The target is a leucine-rich repeat domain-containing protein from Nitrospinaceae, and the sequence used here may be just one domain of it. The site is a mostly helical surface with adjoining loops, and the binder is a 124-residue nanobody. All structures and binding effects here are computed, and none is measured.

Target sequence: MDYSGNKTSVGQERILAETESIIRMHLSKDGYTLDLTAVYLKEYGAKDIARMEFLRPLTSLAFGTNLCGSKGAKYIAQSEVLVNLTTLNLFYNQIGNEGVQYIALSDNLLSLQNLVITDNGITDEGALLLAKFLPLFTNLVRLDLRLNRIRDEGKDALKEAQKVSNVKHLLLDKVEGFQVKG

Starting nanobody: QVQLVESGGGLVQAGDSLRVSCAGSGFSSSAKAMGWFRQAPGKEREFVASIRRNGRTNYADSVRGRFTISRDNAESMMYLQMNSLKPEDTAVYYCAALVMGDSTNILDLVELYWGQGTQVTVSS

The two are predicted to dock like this:
Amino acid sequence: MDYSGNKTSVGQERILAETESIIRMHLSKDGYTLDLTAVYLKEYGAKDIARMEFLRPLTSLAFGTNLCGSKGAKYIAQSEVLVNLTTLNLFYNQIGNEGVQYIALSDNLLSLQNLVITDNGITDEGALLLAKFLPLFTNLVRLDLRLNRIRDEGKDALKEAQKVSNVKHLLLDKVEGFQVKG
Amino acid sequence: QVQLVESGGGLVQAGDSLRVSCAGSGFSSSAKAMGWFRQAPGKEREFVASIRRNGRTNYADSVRGRFTISRDNAESMMYLQMNSLKPEDTAVYYCAALVMGDSTNILDLVELYWGQGTQVTVSS
């Protein structure tokens, strides 16, 4: 099903109903975990799940490999429904520094404990922004930024911010063949 | 331009109460988040308490139930009421504020500011 939209109201209702069916198929029985990894829902799928009231209890969202872009990250970060997330995985979604900006500025993701944004084209600019939030993003324990384009300036800023934050597991690429620190 | 000034530190005895204050200036809107950190001699700076613009608070386990953070957004003030003080609370207390800039540039969108610190000493 193409999420680019439909010009008729009947087509729009059918597309939404099909999206909801996909979501319910991947939702855990207790309603707390949703694994949509590689379902390819794009930014409009992110917009749809961000508005689905039955997802309010959700604490864990795996949305990796959905091609959602920075707009998809925006919809999720600004959702007034997904306010109970403790784990958010946006692996490989091309969210970029702009996507990071929406996540860091969000007042609706303050319960996050685990944030995975690996392989999203994030550069030092995104890393420097995140470093400013880490000391006061007090529930965040694990931040995974591997497979991005963060260089020494961004890595150093994040490590310094980590010292005064609750982040216990900051995962970054090592310089030229080093393993991710522990 | 943006400045954070702590006040209210001093020497007290174990079991006493003390209130420290942080006055902010140089920003056009309330800070997105504010917090207190502390640094004892020879140790890293550590989180004490935070408060969001909407009033949501968080506390380090070592101070929960004894310390209360509050803020007055209209006056750009933040307070930390410290009750039942212990010698291990002895530290320089720093206020921090996460302040929105007025730039669309991601590097200038927001900045984290620190105060100069105020000394709190708790004798046994």

Residues are numbered sequentially along each chain, without an antibody numbering scheme. The target's helices present hydrophobic L105, L128, L129, F133, P135 and L136 alongside charged E125 and K132, while its loops supply D107, L110 and T138. The nanobody's CDR3 lies across the helices, CDR1 sits by target L105 and L136, and CDR2 faces the loops. Each variant is compared with the parent, meaning the best design so far, and substitutions are always in the binder.

## Variant 1: R56V and L112D

R56V with L112D is predicted to weaken binding severely. In the parent, CDR2's R56 lies against target L110 and CDR3's L112 against target P135. The variant has no reliable docked arrangement to inspect. Valine shortens the first side chain and aspartate puts a charge beside a nonpolar ring, so either could be responsible.

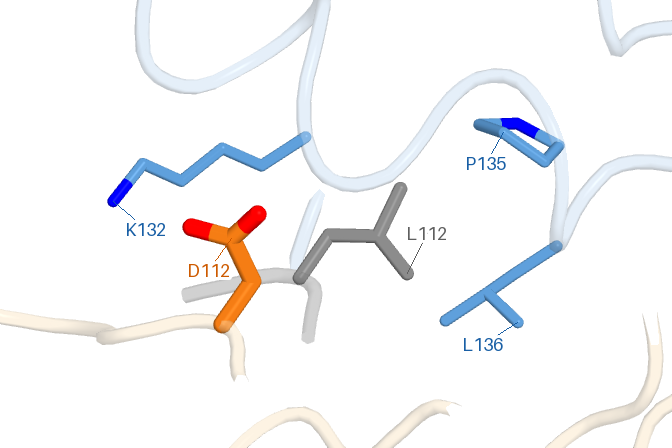
L112D near target K132, P135 and L136, with the old side chain gray, the new one orange and target residues blue. Each close-up shows one of several predicted models, with close polar atoms joined by dashes; the text follows the consensus of the predictions, so the two can differ.

## Variant 2: N58Q and L107A

With N58Q and L107A, the modelled interface improves. Glutamine in CDR2 keeps the hydrogen bond to target T138. Alanine in CDR3 still touches target E125 and L128 and keeps its backbone hydrogen bond to K132.

The new contacts are elsewhere: binder I106 gains a backbone hydrogen bond to target E125, and binder D108 a salt bridge with K132, although binder L109 leaves target L105. The smaller residue may let CDR3 settle differently, but the two effects are not separated. Both substitutions carry forward.

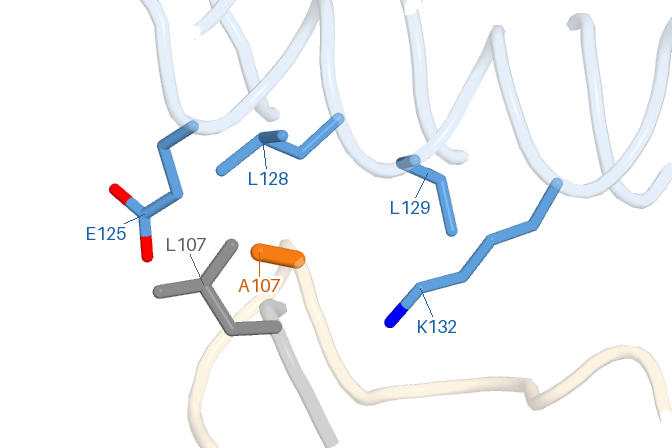
L107A beside target E125, L128, L129 and K132.

## Variant 3: G35S and L109D

Combining G35S and L109D ranks far worse. The parent's G35, in CDR1, only grazes target L136, while CDR3's L109 rests on target Q101. No dependable binding mode emerges. Serine might crowd a spot where glycine fits, or aspartate might be costly to bury near the target's leucines.

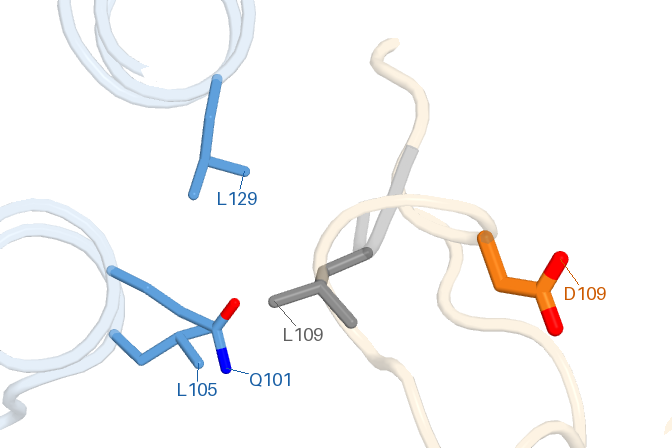
L109D with target Q101, L105 and L129.

## Variant 4: L98P and L109S

L98P plus L109S is predicted to destabilize the complex greatly. These CDR3 leucines normally cover target K132 and F133 (from position 98) and Q101 (from 109), and the variant cannot be placed with confidence. Proline removes a backbone NH and may distort the base of the loop, while serine gives up nonpolar surface.

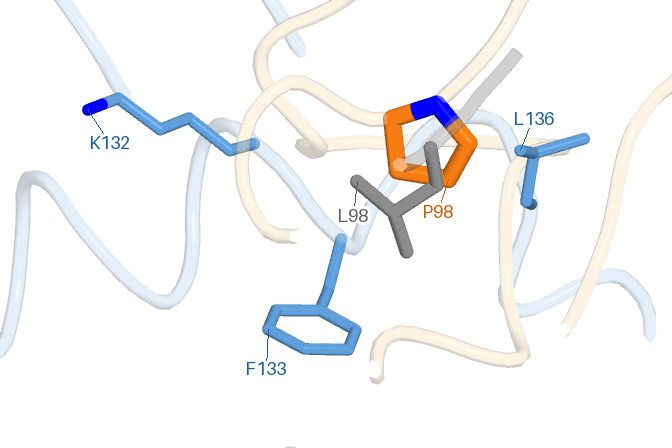
L98P laid onto the parent's pose, by target K132, F133 and L136.

## Variant 5: K32Y and N105T

K32Y and N105T together rank about level with the parent. In CDR1, tyrosine retains lysine's hydrogen bond to the target L105 backbone and its packing on L105 and F133, but gives up the salt bridge with D107. In CDR3, threonine makes fuller contact with target E125. Binder M100 meanwhile loses target L105, and I106 its hydrogen bond to E125. Gains and losses may cancel, and the parent stays.

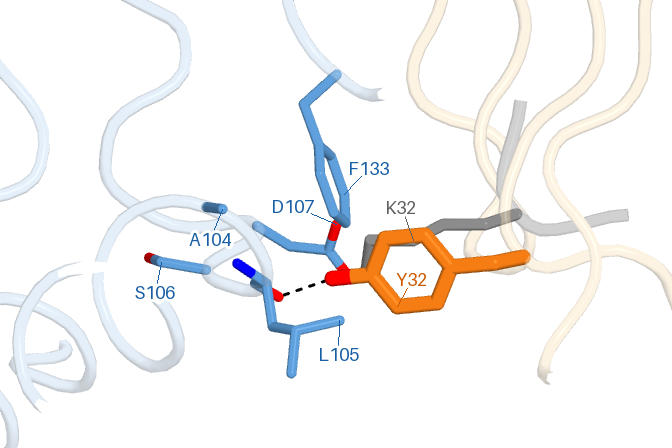
K32Y among target L105, S106, D107 and F133.

## Variant 6: K32Y and A33I

Pairing K32Y with A33I is predicted to strengthen binding. This time the tyrosine also hydrogen-bonds to target D107, while keeping its contacts with L105 and F133. Next to it, isoleucine packs against target L136, which alanine hardly reached. Binder L98 now meets L136 too, though binder R52 loses its hydrogen bond to that residue's backbone.

Better burial of the target's leucine is a plausible explanation, but the tyrosine's partner substitution differs from the previous variant, so A33I is not tested alone. Both join the parent.

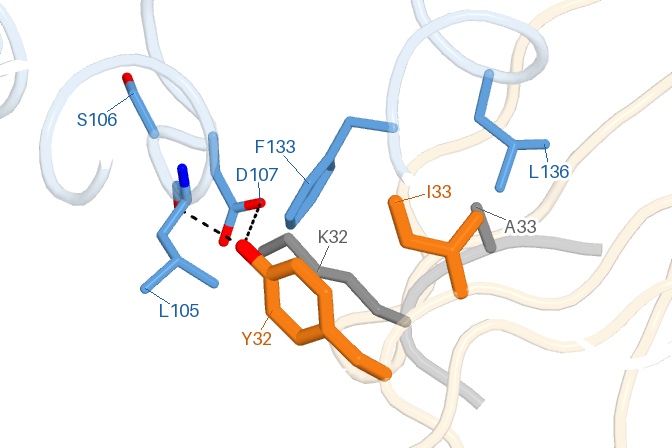
K32Y and A33I facing target L105, D107, F133 and L136.

## Variant 7: I33T and L98F

The modelled interface deteriorates sharply with I33T and L98F. Threonine, smaller and more polar, scarcely reaches target L136. Phenylalanine keeps target F133 and L136 but loses K132. The whole nanobody shifts, breaking the Y32 hydrogen bond to target D107, the F37 contact with L136 and the D108 salt bridge with K132. Reshaping this hydrophobic cluster seems to disturb the polar contacts around it.

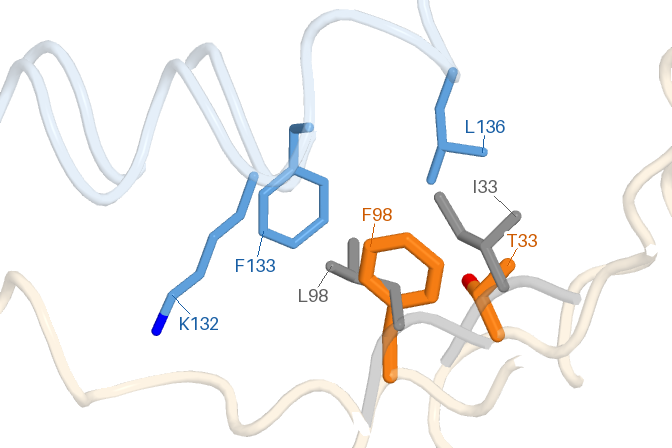
L98F and I33T against target K132, F133 and L136.

## Variant 8: Y32F and I33L

Y32F with I33L is inferior by the score. Phenylalanine still covers target L105 and F133, but without the hydroxyl, the hydrogen bonds to D107 and the L105 backbone are gone. Leucine continues to touch target L136. The missing hydrogen bonds are the visible explanation, although leucine's different branching could contribute.

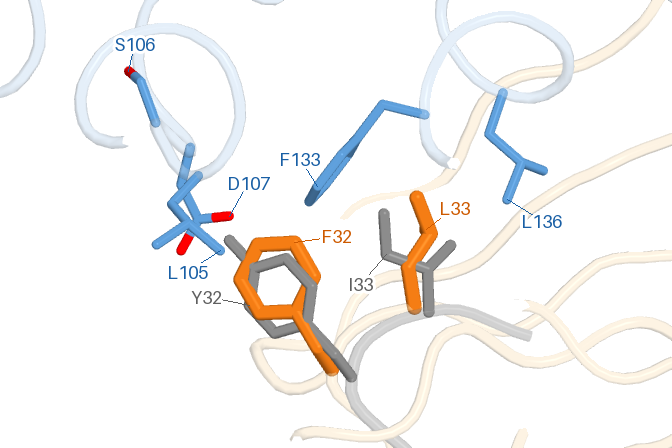
Y32F and I33L near target L105, D107, F133 and L136.

## Variant 9: I33A and Q58N

I33A and Q58N, both returns to starting residues, rank worse. Alanine largely lets go of target L136, whereas asparagine still hydrogen-bonds to target T138. Binder R52 trades its salt bridge with target D107 for a hydrogen bond to the L136 backbone. This fits a benefit from isoleucine's bulk, without excluding one from glutamine's reach.

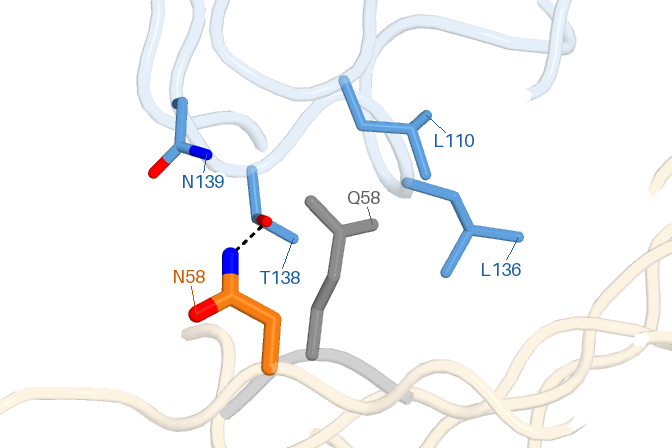
Q58N with target L110, L136, T138 and N139.

## Variant 10: Y32G and N54K

Introducing Y32G and N54K is predicted to weaken binding. Glycine forfeits all of tyrosine's packing and hydrogen bonding. CDR2's N54 also hydrogen-bonds to target D107 in the parent, and lysine forms no lasting contact in its place. Opposite charge alone evidently does not secure a salt bridge.

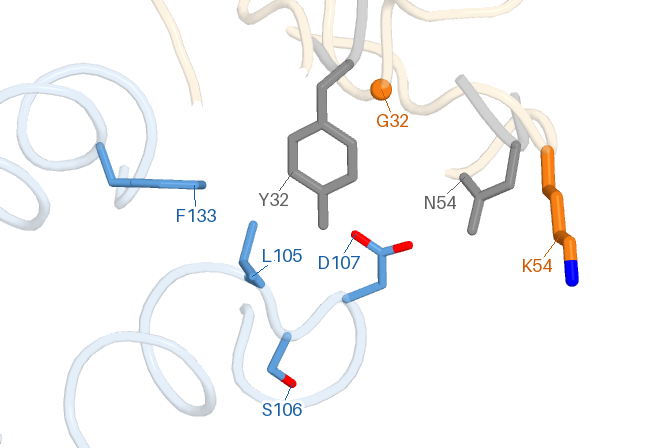
Y32G and N54K by target L105, S106, D107 and F133.

## Variant 11: E111P and L112V

The E111P and L112V variant is far inferior by the score. In the parent, CDR3's E111 lies along target K132 and forms a salt bridge with it, while L112 covers target P135. The variant's placement is too uncertain to assign contacts. Proline removes the charge and constrains the backbone, and valine has less reach, so both are plausible causes.

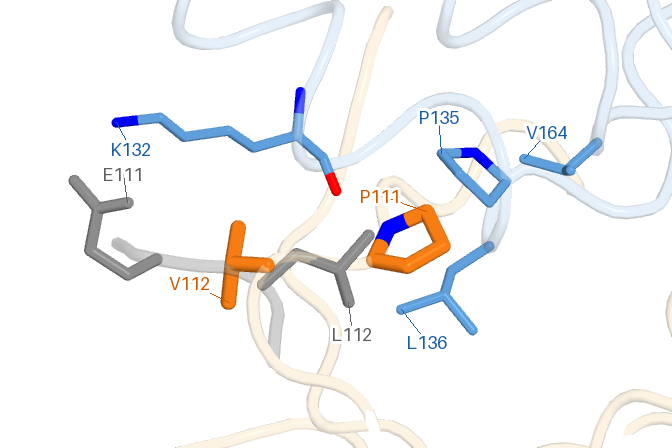
L112V and E111P laid onto the parent's pose, near target K132, P135, L136 and V164.

## Variant 12: N54Y and L112Y

With N54Y and L112Y, the modelled interface deteriorates greatly. Y54 only brushes target D107, losing asparagine's hydrogen bond. Y112 leaves target P135 to lie on K132 and hydrogen-bond to its backbone. Binder F47 and Q58 gain contacts with target L136, but F37 and L98 lose theirs, and L98 also loses K132. The new contacts apparently cannot replace the original hydrophobic packing.

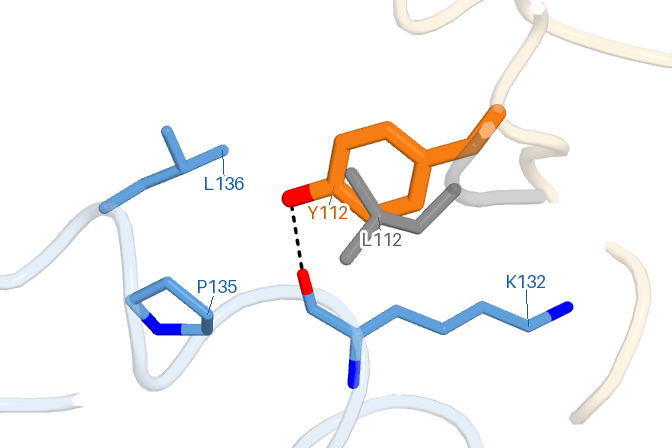
L112Y beside target K132, P135 and L136.

## Variant 13: Q58E and N105V

Q58E plus N105V is predicted to destabilize the complex. Glutamate loses the hydrogen bond to target T138 and merely skims T138 and N139. Position 105 remains marginal to target E125 with either residue. The contacts therefore point toward position 58, where an amide can donate a hydrogen bond and a carboxylate cannot.

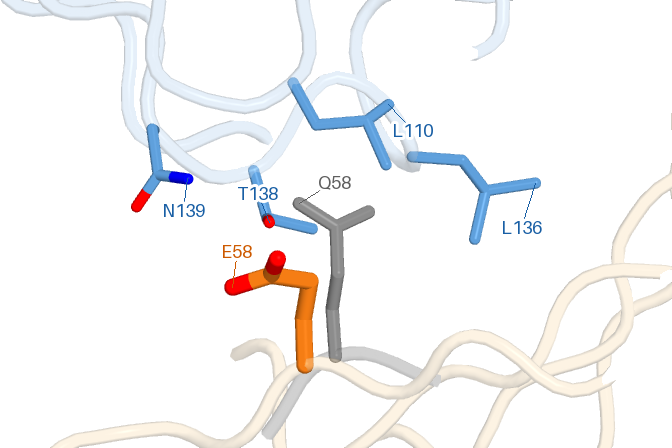
Q58E near target L110, L136, T138 and N139.

## Variant 14: L98I and L112Q

L98I together with L112Q ranks worse. Isoleucine preserves the contacts with target K132, F133 and L136. Glutamine gives up target P135 for a hydrogen bond to the K132 backbone. That looks like a poor exchange, though the branching of I98 may also matter.

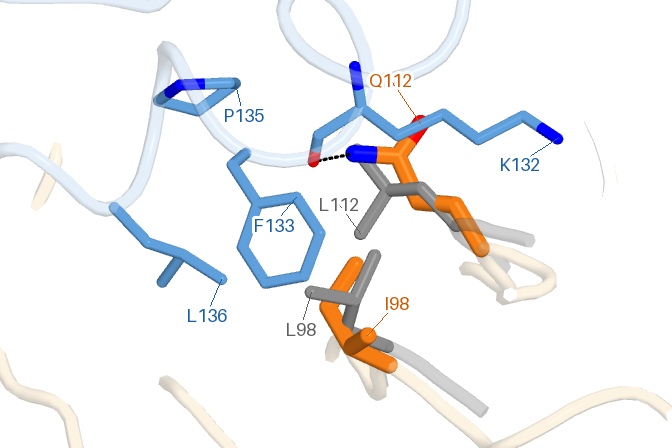
L98I and L112Q with target K132, F133, P135 and L136.

## Variant 15: I106A and V110W

I106A with V110W is predicted to weaken binding substantially. Alanine abandons the CDR3 contacts with target N97, E98 and L129 and just grazes E125. Tryptophan reaches target L105 and L129 while keeping F133 and the backbone hydrogen bond to K132, and binder R56 gains a hydrogen bond to target N108.

However, binder A107 loses target L128 and its own bond to K132, and L98 loses L136. Removing bulk at one spot and adding it at another probably unseats the loop.

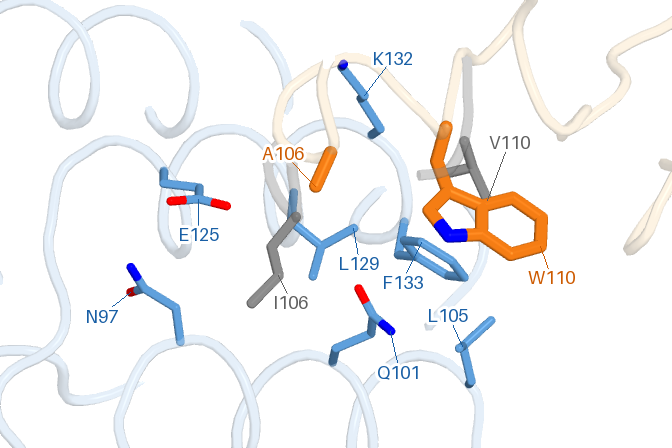
V110W and I106A among target N97, L105, E125, L129, K132 and F133.

## Variant 16: R52N and L98Y

R52N and L98Y give a design that is inferior by the score. In CDR2, asparagine reduces the salt bridge with target D107 to a hydrogen bond and no longer covers L110. Tyrosine keeps target F133 and L136, but swaps packing on K132 for a bond to its backbone. Binder F47, Q58 and V110 gain contacts, which seemingly fail to offset Y32 losing target D107, F37 losing L136 and R56 losing L110.

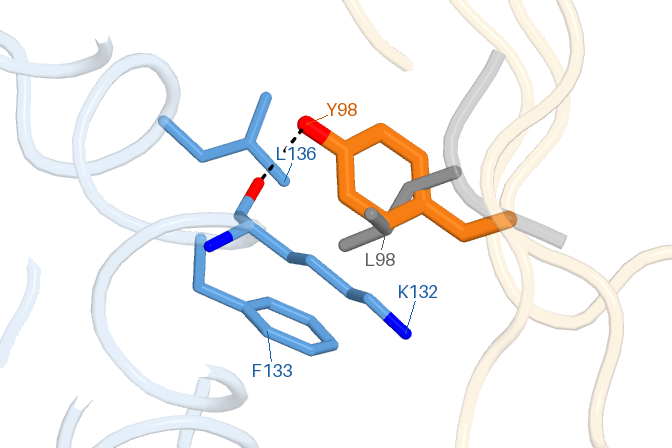
L98Y against target K132, F133 and L136.

## Variant 17: I33M and L112I

The I33M and L112I pair ranks much worse. Methionine still meets target L136, and isoleucine still meets target P135, so the contacts do not explain the drop. Side-chain shape or flexibility may matter beyond simple hydrophobicity.

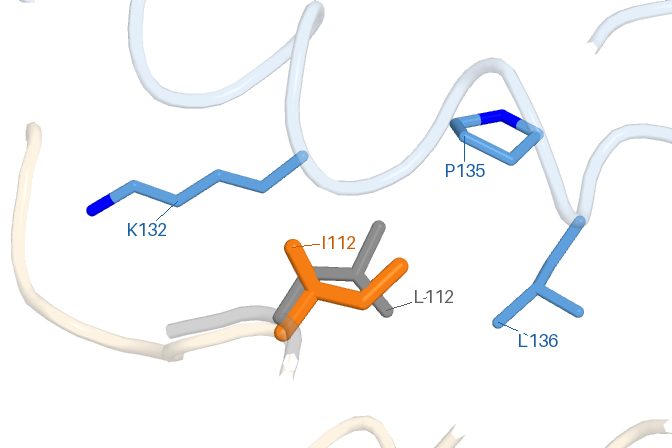
L112I by target K132, P135 and L136.

## Variant 18: I33V and A107V

I33V combined with A107V is predicted to destabilize the complex markedly. V33 still touches target L136. V107 keeps target E125 and the backbone hydrogen bond to K132 but loses L128, and binder D108 loses its salt bridge with K132. That bridge is also absent with the original leucine at 107, suggesting that a small residue suits this loop, although I33V may share the responsibility.

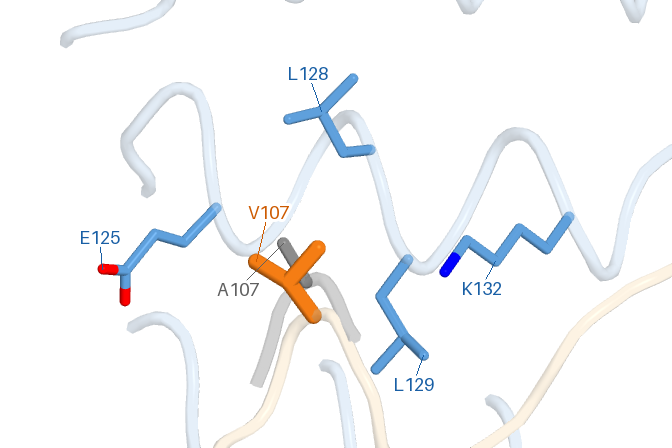
A107V beside target E125, L128, L129 and K132.

## The resulting design

The best design overall is variant 6, which carries K32Y, A33I, N58Q and L107A. It ranks far better than the starting nanobody, and its interface is predicted with confidence.

Final nanobody: QVQLVESGGGLVQAGDSLRVSCAGSGFSSSAYIMGWFRQAPGKEREFVASIRRNGRTQYADSVRGRFTISRDNAESMMYLQMNSLKPEDTAVYYCAALVMGDSTNIADLVELYWGQGTQVTVSS

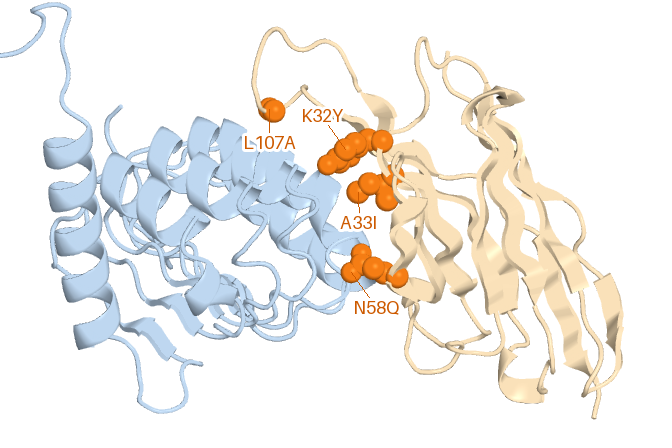
The final complex, with the target pale blue, the binder pale orange and side chains that differ from the start as orange spheres.

## What the target wants

Because substitutions come in pairs, preferences at single positions are inferences. The predictions favor closely fitted aliphatic side chains over the target's F133, P135 and L136 patch: isoleucine at binder position 33 and leucine at 98 and 112, supported by V110 and framework F37. Binder I106 and L109 extend the packing along the helices.

Around that core, they favor specific polar partners. Target D107 pairs with binder Y32, R52 and N54, and target T138 with a neutral amide at 58, glutamine in the best design. Target K132 takes salt bridges from binder D108 and E111 and backbone hydrogen bonds from A107 and V110, with position 107 best kept small.

The changes to avoid, on these predictions, are prolines at binder 98 or 111, acids at 58, 109 or 112, aromatic bulk at 98, 110 or 112, and loss of the Y32 hydroxyl. Even conservative swaps at 33 and 112 appear only in variants that rank worse, so matching the shape seems as important as matching the chemistry.